# Nanobody variants against a Sophophora MD-2-related protein

The target was an MD-2-related lipid-recognition domain-containing protein from Sophophora.

Target sequence: MRYKFVLWLLFATIVGLVESKNDFEMQFENFTCSTDDDKGIFIQEFKCGLSKNLKRRTFSMEFMLKQTLNDHDFFMTIVLPRPNMRMDFVLLNLTTDGCQLLANKNQVPLMHMGRSLVERYSNLPKQCPFETGITYYIRGFRMDLSLIPAVEMETPVKVVLGYQRKHLTLVRGHLVARVQRTVTGGKKSKV

Starting nanobody, numbered sequentially along the chain: EVQLVESGGGVVQPGRSLRLSCAASGFTISSYFMHWVRQAPGKGLEWIGNIAIGGGINYNPSLKSLVTISRDDSTNTLYLQMNSLRAEDTAIYYCARPRYRLEPDDEDLDYWGKGTLVTVSS

In silico complex, binder last:
């Protein structure tokens, strides 16, 4: 069931109906990883990648530490390339306390939502520290655009994210993605 | 109802600074790309810049060194700080919001304030 919606008054509730959430999807195109821990002091293992299923690309990453990480920073830059303007629009550029992010406290709305979405694909702790001897992971992550109801354009997206401690980047990911219209996205009613 | 109200305009001497405010109501300002746009007398609209839903800030390259965009989520207010003002910065300054949350471009701005006039004059 979608909502509705012969009834105009239920605007707000009706948006659904079929699926505004099915108009657009996020397709992951590339995901690469690196670390600046060249001497291997902190990182024992770090790997990432995209699933092979071209129809339902997901990303995964995992890492294991050589020592307990009591504190760290999280950084993320999200840009929307604008070729017609010859520039990239920055959607988000932040560095935040990694321990607060794990606990999902004091985050801007986009990060609060992102942390919540990652939870069901991961074994990340809900507070610091990251312990040695545990393989921490995000597995099979897909972005559910149904939680962003007003998306109405196709756009490339580039994300750089990672953890750092002091001036050392421990893990860094480079994600290239695209928001694109689904095969069924053209049937949505307009209001 | 979505409303945007600009304020802070007025007459200012060249070389001085001015901060404009845009009070928003009817929506959460941090949920949209919020834009500043200006229109000098006899000219078309000139995009100044925006602040994205995630806090990223994007400027028209020709104005980047002259302006700073910020927002205060607790007061639901967008700001434009302008420094080293010149006579050519005389314009009506508008804040604007797109229809959709992830709409980044300045070509799809559906909600506008009435504008605030800035006159840079000796």

Every structure and outcome here came from computational predictions of the interface, and none was measured.

## N58D

The first mutant, N58D in the nanobody's CDR2, underperformed the starting design in silico. N58 had rested against target F89 and formed a hydrogen bond to the backbone of target V90. With aspartate, no reliable pose emerged. Aspartate has nearly the same shape as asparagine, but it carries a charge and lacks the amide hydrogen-bond donor, and either difference may have mattered.

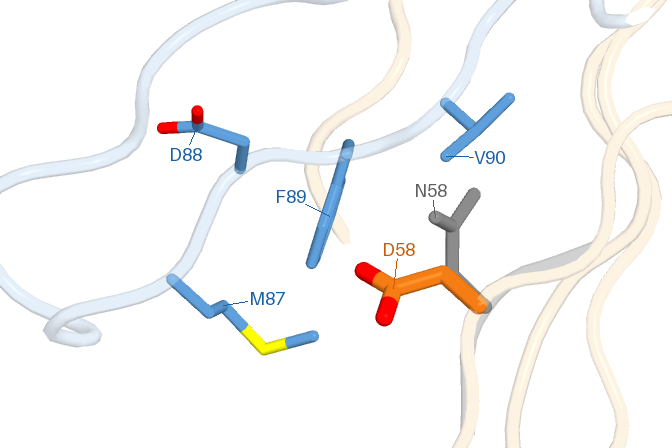
N58D is laid onto the earlier design's pose, with the old side chain gray, the new one orange, and target M87, D88, F89 and V90 blue. In every panel, a dashed line is a polar contact in that particular model; a bond that most other predictions lack is treated as absent in the text.

## N58V

At the same position, N58V was predicted to be harmful. This mutant could not be placed with confidence either. Valine is uncharged, so charge alone seemed an insufficient explanation, but its side chain also cannot donate a hydrogen bond. The starting design remained the incumbent, the best design so far.

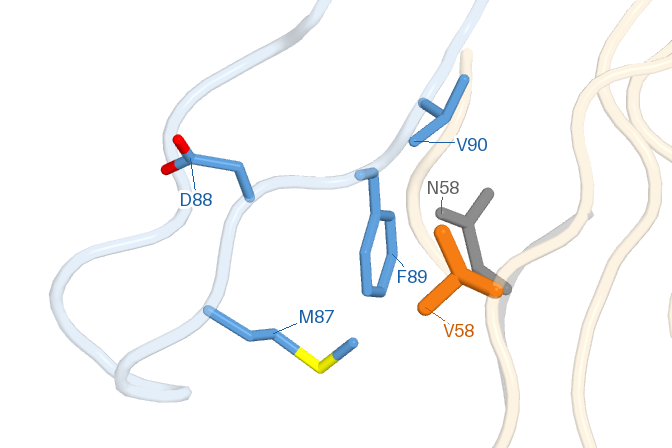
N58V is overlaid on the earlier pose beside target M87, D88, F89 and V90.

## G54L

The CDR2 replacement G54L was predicted to be beneficial. Glycine had made a backbone-to-backbone hydrogen bond with target L91. Leucine instead packed against target L91, L92 and L110. The likely gain came from giving this cluster of leucines, two on a strand and one on a helix, a nonpolar partner. G54L was carried forward.

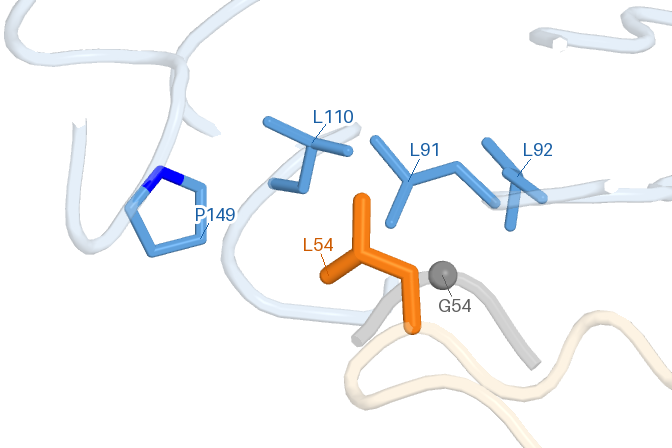
G54L is shown with target L91, L92, L110 and P149.

## I53P

Next door, I53P outperformed the incumbent in silico by a wide margin. Proline lay against target L91, just as isoleucine had. The new contacts appeared elsewhere: binder N58 reached target M87, and binder D105 reached target F89. Proline restricts the backbone, so it may have held CDR2 in a shape that seated the whole nanobody better. The incumbent now carried I53P/G54L.

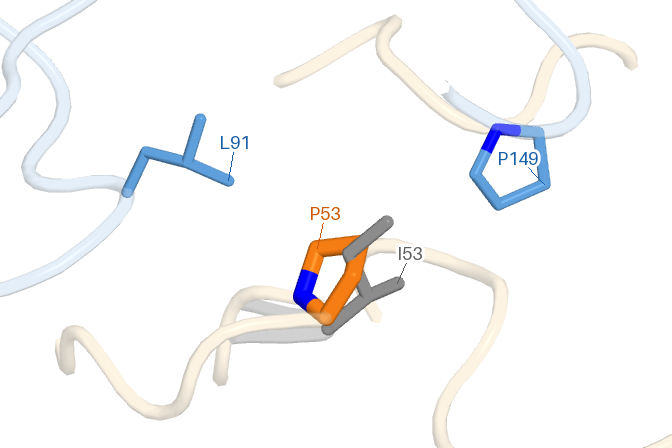
I53P appears alongside target L91 and P149.

## Y100G

In CDR3, Y100G was predicted to be deleterious. The tyrosine had leaned on target E152, a loop residue that glycine hardly reached. Binder W47 gained a contact with target M85, but binder N58, R101 and D105 lost their packing on target M87, E152 and F89, respectively. Removing the ring and freeing the backbone may have loosened the surrounding loop.

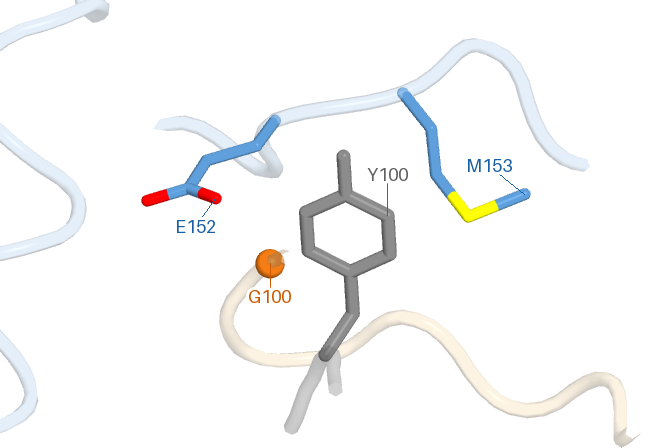
Y100G is shown near target E152 and M153.

## Y100H

The mutant Y100H underperformed the incumbent in silico. Histidine only grazed target E152. Binder P104 picked up target M153, while binder N58 lost target M87 and binder D105 lost target F89. A smaller ring apparently could not stand in for tyrosine, which suggested that reach mattered here. Y100 stayed.

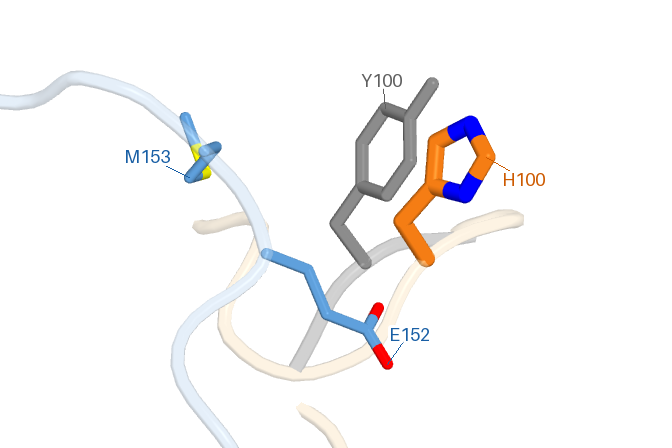
Target E152 and M153 accompany Y100H in this view.

## N58F

Back in CDR2, N58F was predicted to be strongly deleterious. In the incumbent, asparagine touched target M87, F89 and V90 and hydrogen-bonded to the V90 backbone. The phenylalanine mutant gave no trustworthy pose, so its contacts were unknown. An aromatic ring might seem suited to such nonpolar neighbors, but it adds bulk and cannot supply that bond.

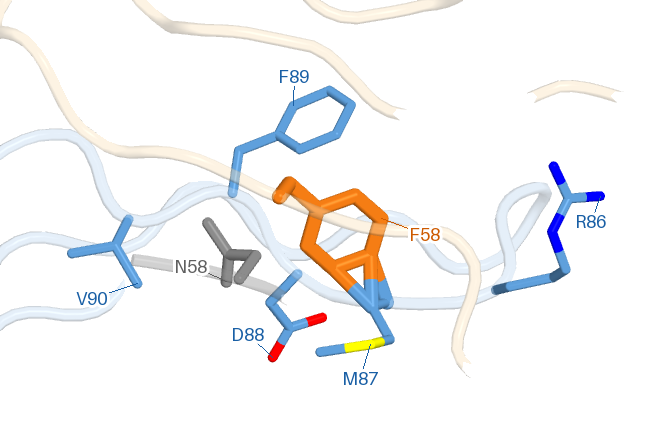
N58F is shown with the target stretch from R86 to V90.

## N58L

N58L underperformed the incumbent badly in silico. Its placement was again uncertain, whereas asparagine had sat against target M87, F89 and V90. Leucine is much closer to asparagine in size than phenylalanine is, so the missing polar amide looked a likelier cause than bulk alone.

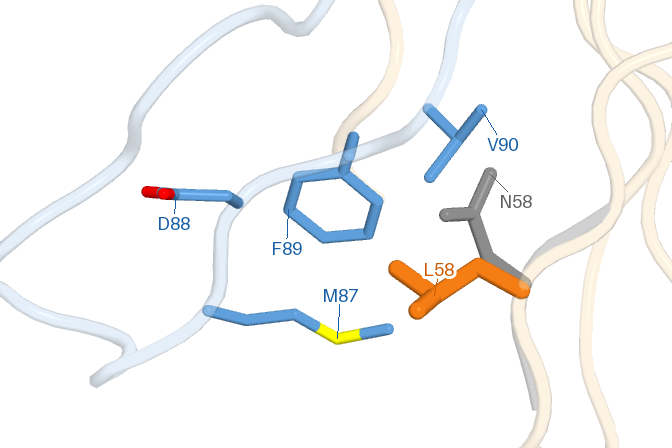
N58L is superimposed on the earlier pose, next to target M87, D88, F89 and V90.

## R101K

The CDR3 replacement R101K was predicted to be neutral. Arginine had packed against target A150 and E152, with both a backbone hydrogen bond and a salt bridge to E152. Lysine preserved the packing and the hydrogen bond, though not the salt bridge. That ion pair therefore seemed dispensable, at least while a long, positive side chain remained. The incumbent kept R101.

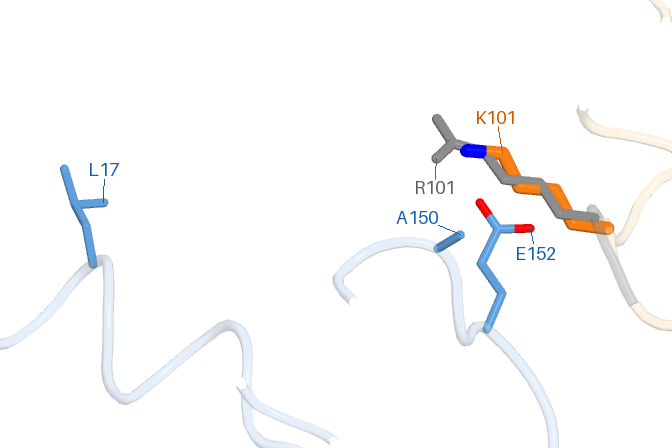
R101K is drawn with target L17, A150 and E152.

## D106P

Further along CDR3, D106P was predicted to be helpful. Aspartate had only brushed target M85, whereas proline settled against both M85 and F89. Its binder neighbor D105 gave up a salt bridge with target R82 and a contact with target F89. A nonpolar ring plausibly suited the methionine and phenylalanine well enough to outweigh those losses. The incumbent became I53P/G54L/D106P.

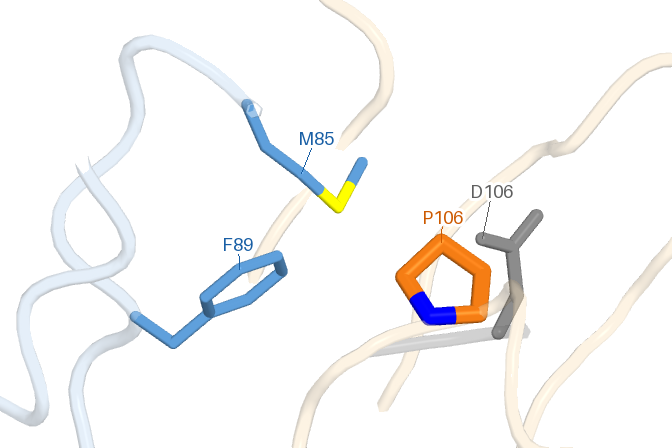
D106P is shown beside target M85 and F89.

## N58G

Against this incumbent, N58G was predicted to be very harmful. Glycine held no consistent contact with the target, giving up the packing on M87, F89 and V90 along with the hydrogen bond. Glycine has no side chain to crowd the site, so the result suggested that asparagine made a real contribution of its own.

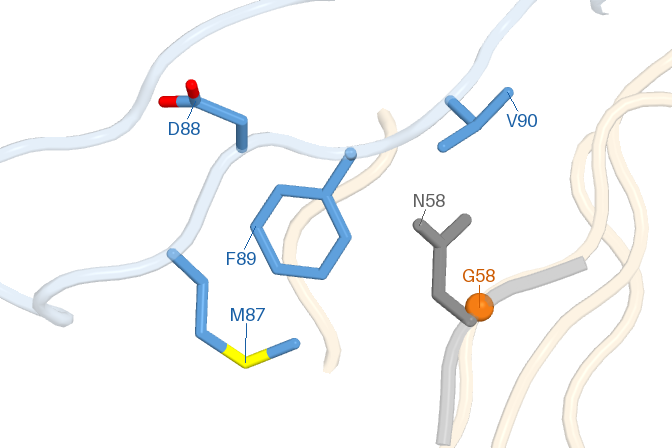
N58G appears with target M87, D88, F89 and V90.

## P104I

The CDR3 mutant P104I underperformed by a large margin in silico. Isoleucine touched the same target residues as proline, L80, R82 and F89, so the local contacts did not explain the drop. On either side, however, binder E103 lost its salt bridge with target R82, and binder P106 came away from target F89. Proline's constrained backbone may have been positioning those neighbors.

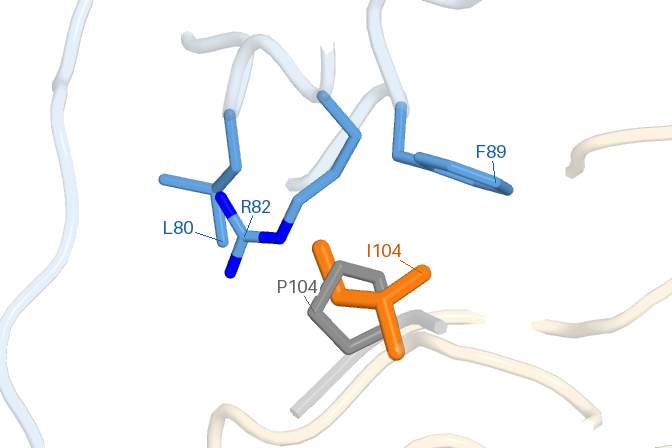
P104I is shown among target L80, R82 and F89.

## N58I

The prediction for N58I was strongly deleterious. No dependable pose replaced the one in which asparagine met target M87, F89 and V90. Like valine and leucine, isoleucine offers only hydrocarbon, and the outcome fitted the idea that the target backbone needed a polar partner here.

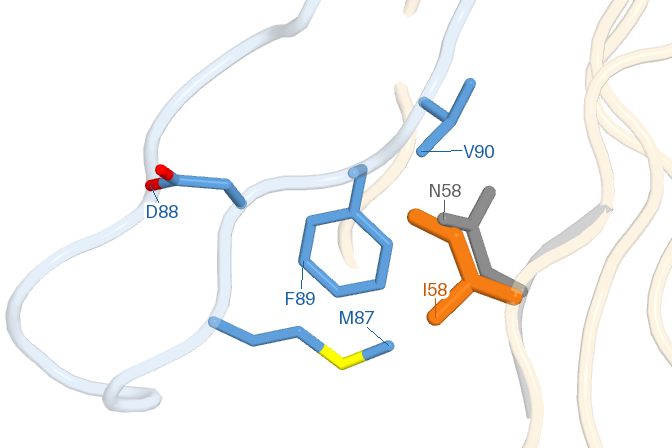
N58I is laid onto the earlier pose with target M87, D88, F89 and V90.

## N50M

N50M, at the start of CDR2, was predicted to be highly harmful. Asparagine had scarcely met target F89. Methionine packed against it, but the binder's framework residue W47 lost its own contact with that ring. The longer side chain may have displaced a more useful partner, so a new contact was not necessarily a net gain.

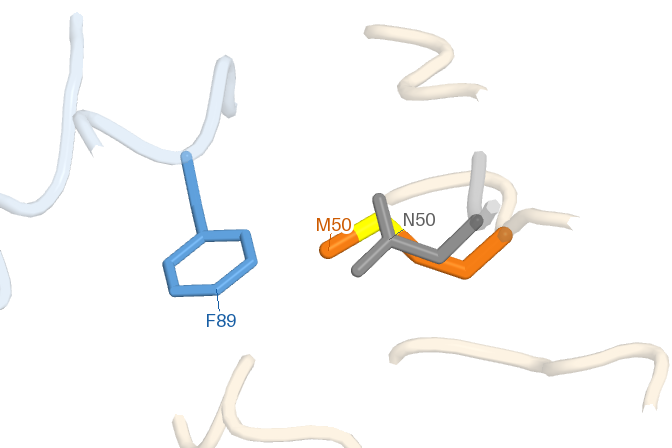
N50M is shown with target F89.

## F33I

In CDR1, F33I greatly underperformed the incumbent in silico. Phenylalanine had spanned target L80 and L91, while isoleucine lost L80 and made only glancing contact with L91. Both side chains are hydrophobic, so the length and flat face of the ring were probably what suited these leucines.

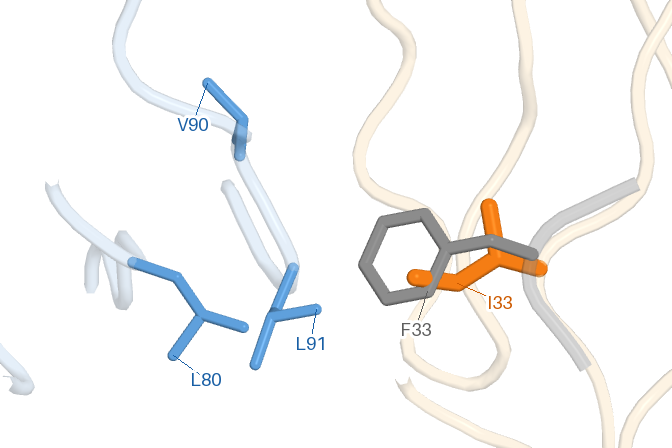
F33I is drawn near target L80, V90 and L91.

## N58Y

The replacement N58Y was predicted to be severely deleterious. Tyrosine lay against target M87, D88 and F89, but it made neither the contact with V90 nor the hydrogen bond to its backbone. Binder L54 also lost touch with target L110. Tyrosine can donate a hydrogen bond, but its hydroxyl presumably sat too far out to do the amide's job.

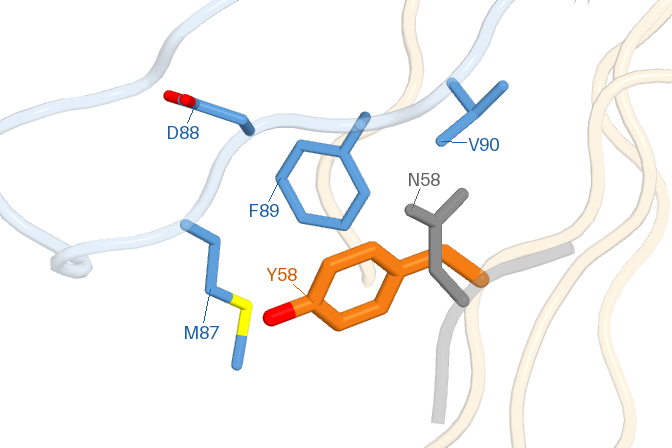
N58Y is shown against target M87, D88, F89 and V90.

## G56L

Also in CDR2, G56L underperformed heavily in silico. Glycine had shared a backbone-to-backbone hydrogen bond with target L91. Leucine traded that bond for packing on target V90 and N93. Binder L54 lost target L91, although binder L102 gained target A150. A bulky side chain here may have prevented the close approach that the two backbones needed.

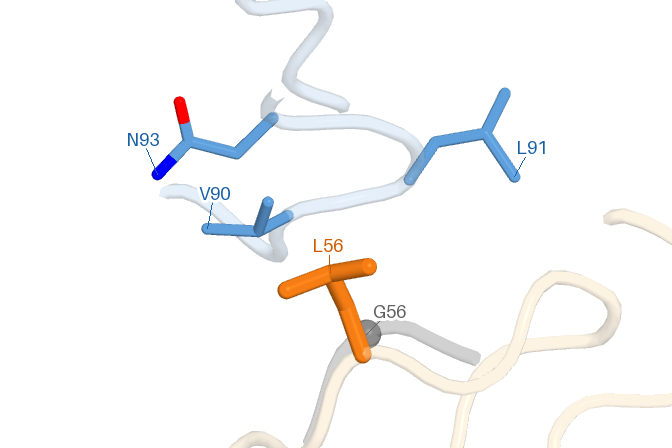
G56L is shown with the old binder laid onto the new pose, beside target V90, L91 and N93.

## L102V

The CDR3 mutant L102V was predicted to be harmful. Leucine had lightly touched target L80, R82, L91, A150 and M153, whereas valine kept only a faint contact with M153. Binder D105 regained its salt bridge with target R82, but that did not rescue the mutant. Leucine may have usefully filled the space between the target's strands and its loop, and it was retained.

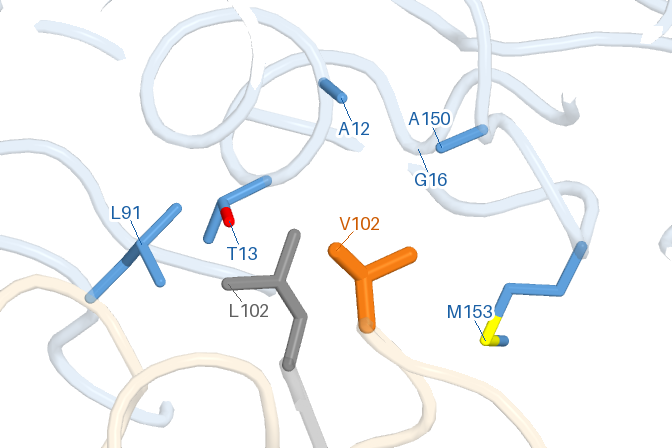
L102V is shown with target residues including L91, A150 and M153.

## I53P/G54L/D106P

The best design overall carried I53P/G54L/D106P. It far outperformed the starting nanobody in silico, and its interface was predicted with confidence.

Final sequence: EVQLVESGGGVVQPGRSLRLSCAASGFTISSYFMHWVRQAPGKGLEWIGNIAPLGGINYNPSLKSLVTISRDDSTNTLYLQMNSLRAEDTAIYYCARPRYRLEPDPEDLDYWGKGTLVTVSS

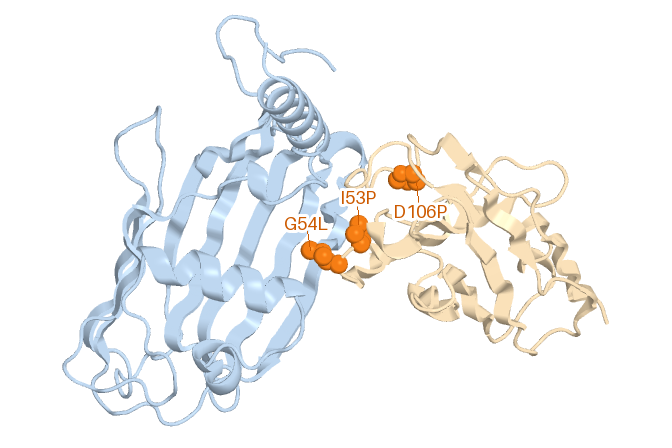
The whole final complex is shown with the target pale blue, the binder pale orange, and the side chains of I53P/G54L/D106P as orange spheres.

The predictions favored a binder that covered the target's nonpolar strand residues, especially L80, F89 and L91, while hydrogen-bonding to the backbone at V90 and L91. On the nanobody, those bonds came from asparagine at 58 and glycine at 56. Around them, the preferred side chains were an aromatic ring at 33, leucine at 54 facing the target's leucine cluster, and the modest asparagine at 50, which left W47 in contact with target F89.

Proline was favored at binder positions 53, 104 and 106, probably because it combined nonpolar packing with control of loop shape. Toward the target loop from A150 to M153, the predictions preferred tyrosine at 100 and leucine at 102, and accepted either arginine or lysine at 101.

The replacements to avoid were those that shortened binder F33, Y100 or L102, removed the proline at 104, added bulk at 50 or 56, or took away the amide at 58. Individual salt bridges appeared negotiable. Added hydrophobic contact was predicted to help at 54 and 106, but not where it cost the hydrogen bonds made by G56 and N58.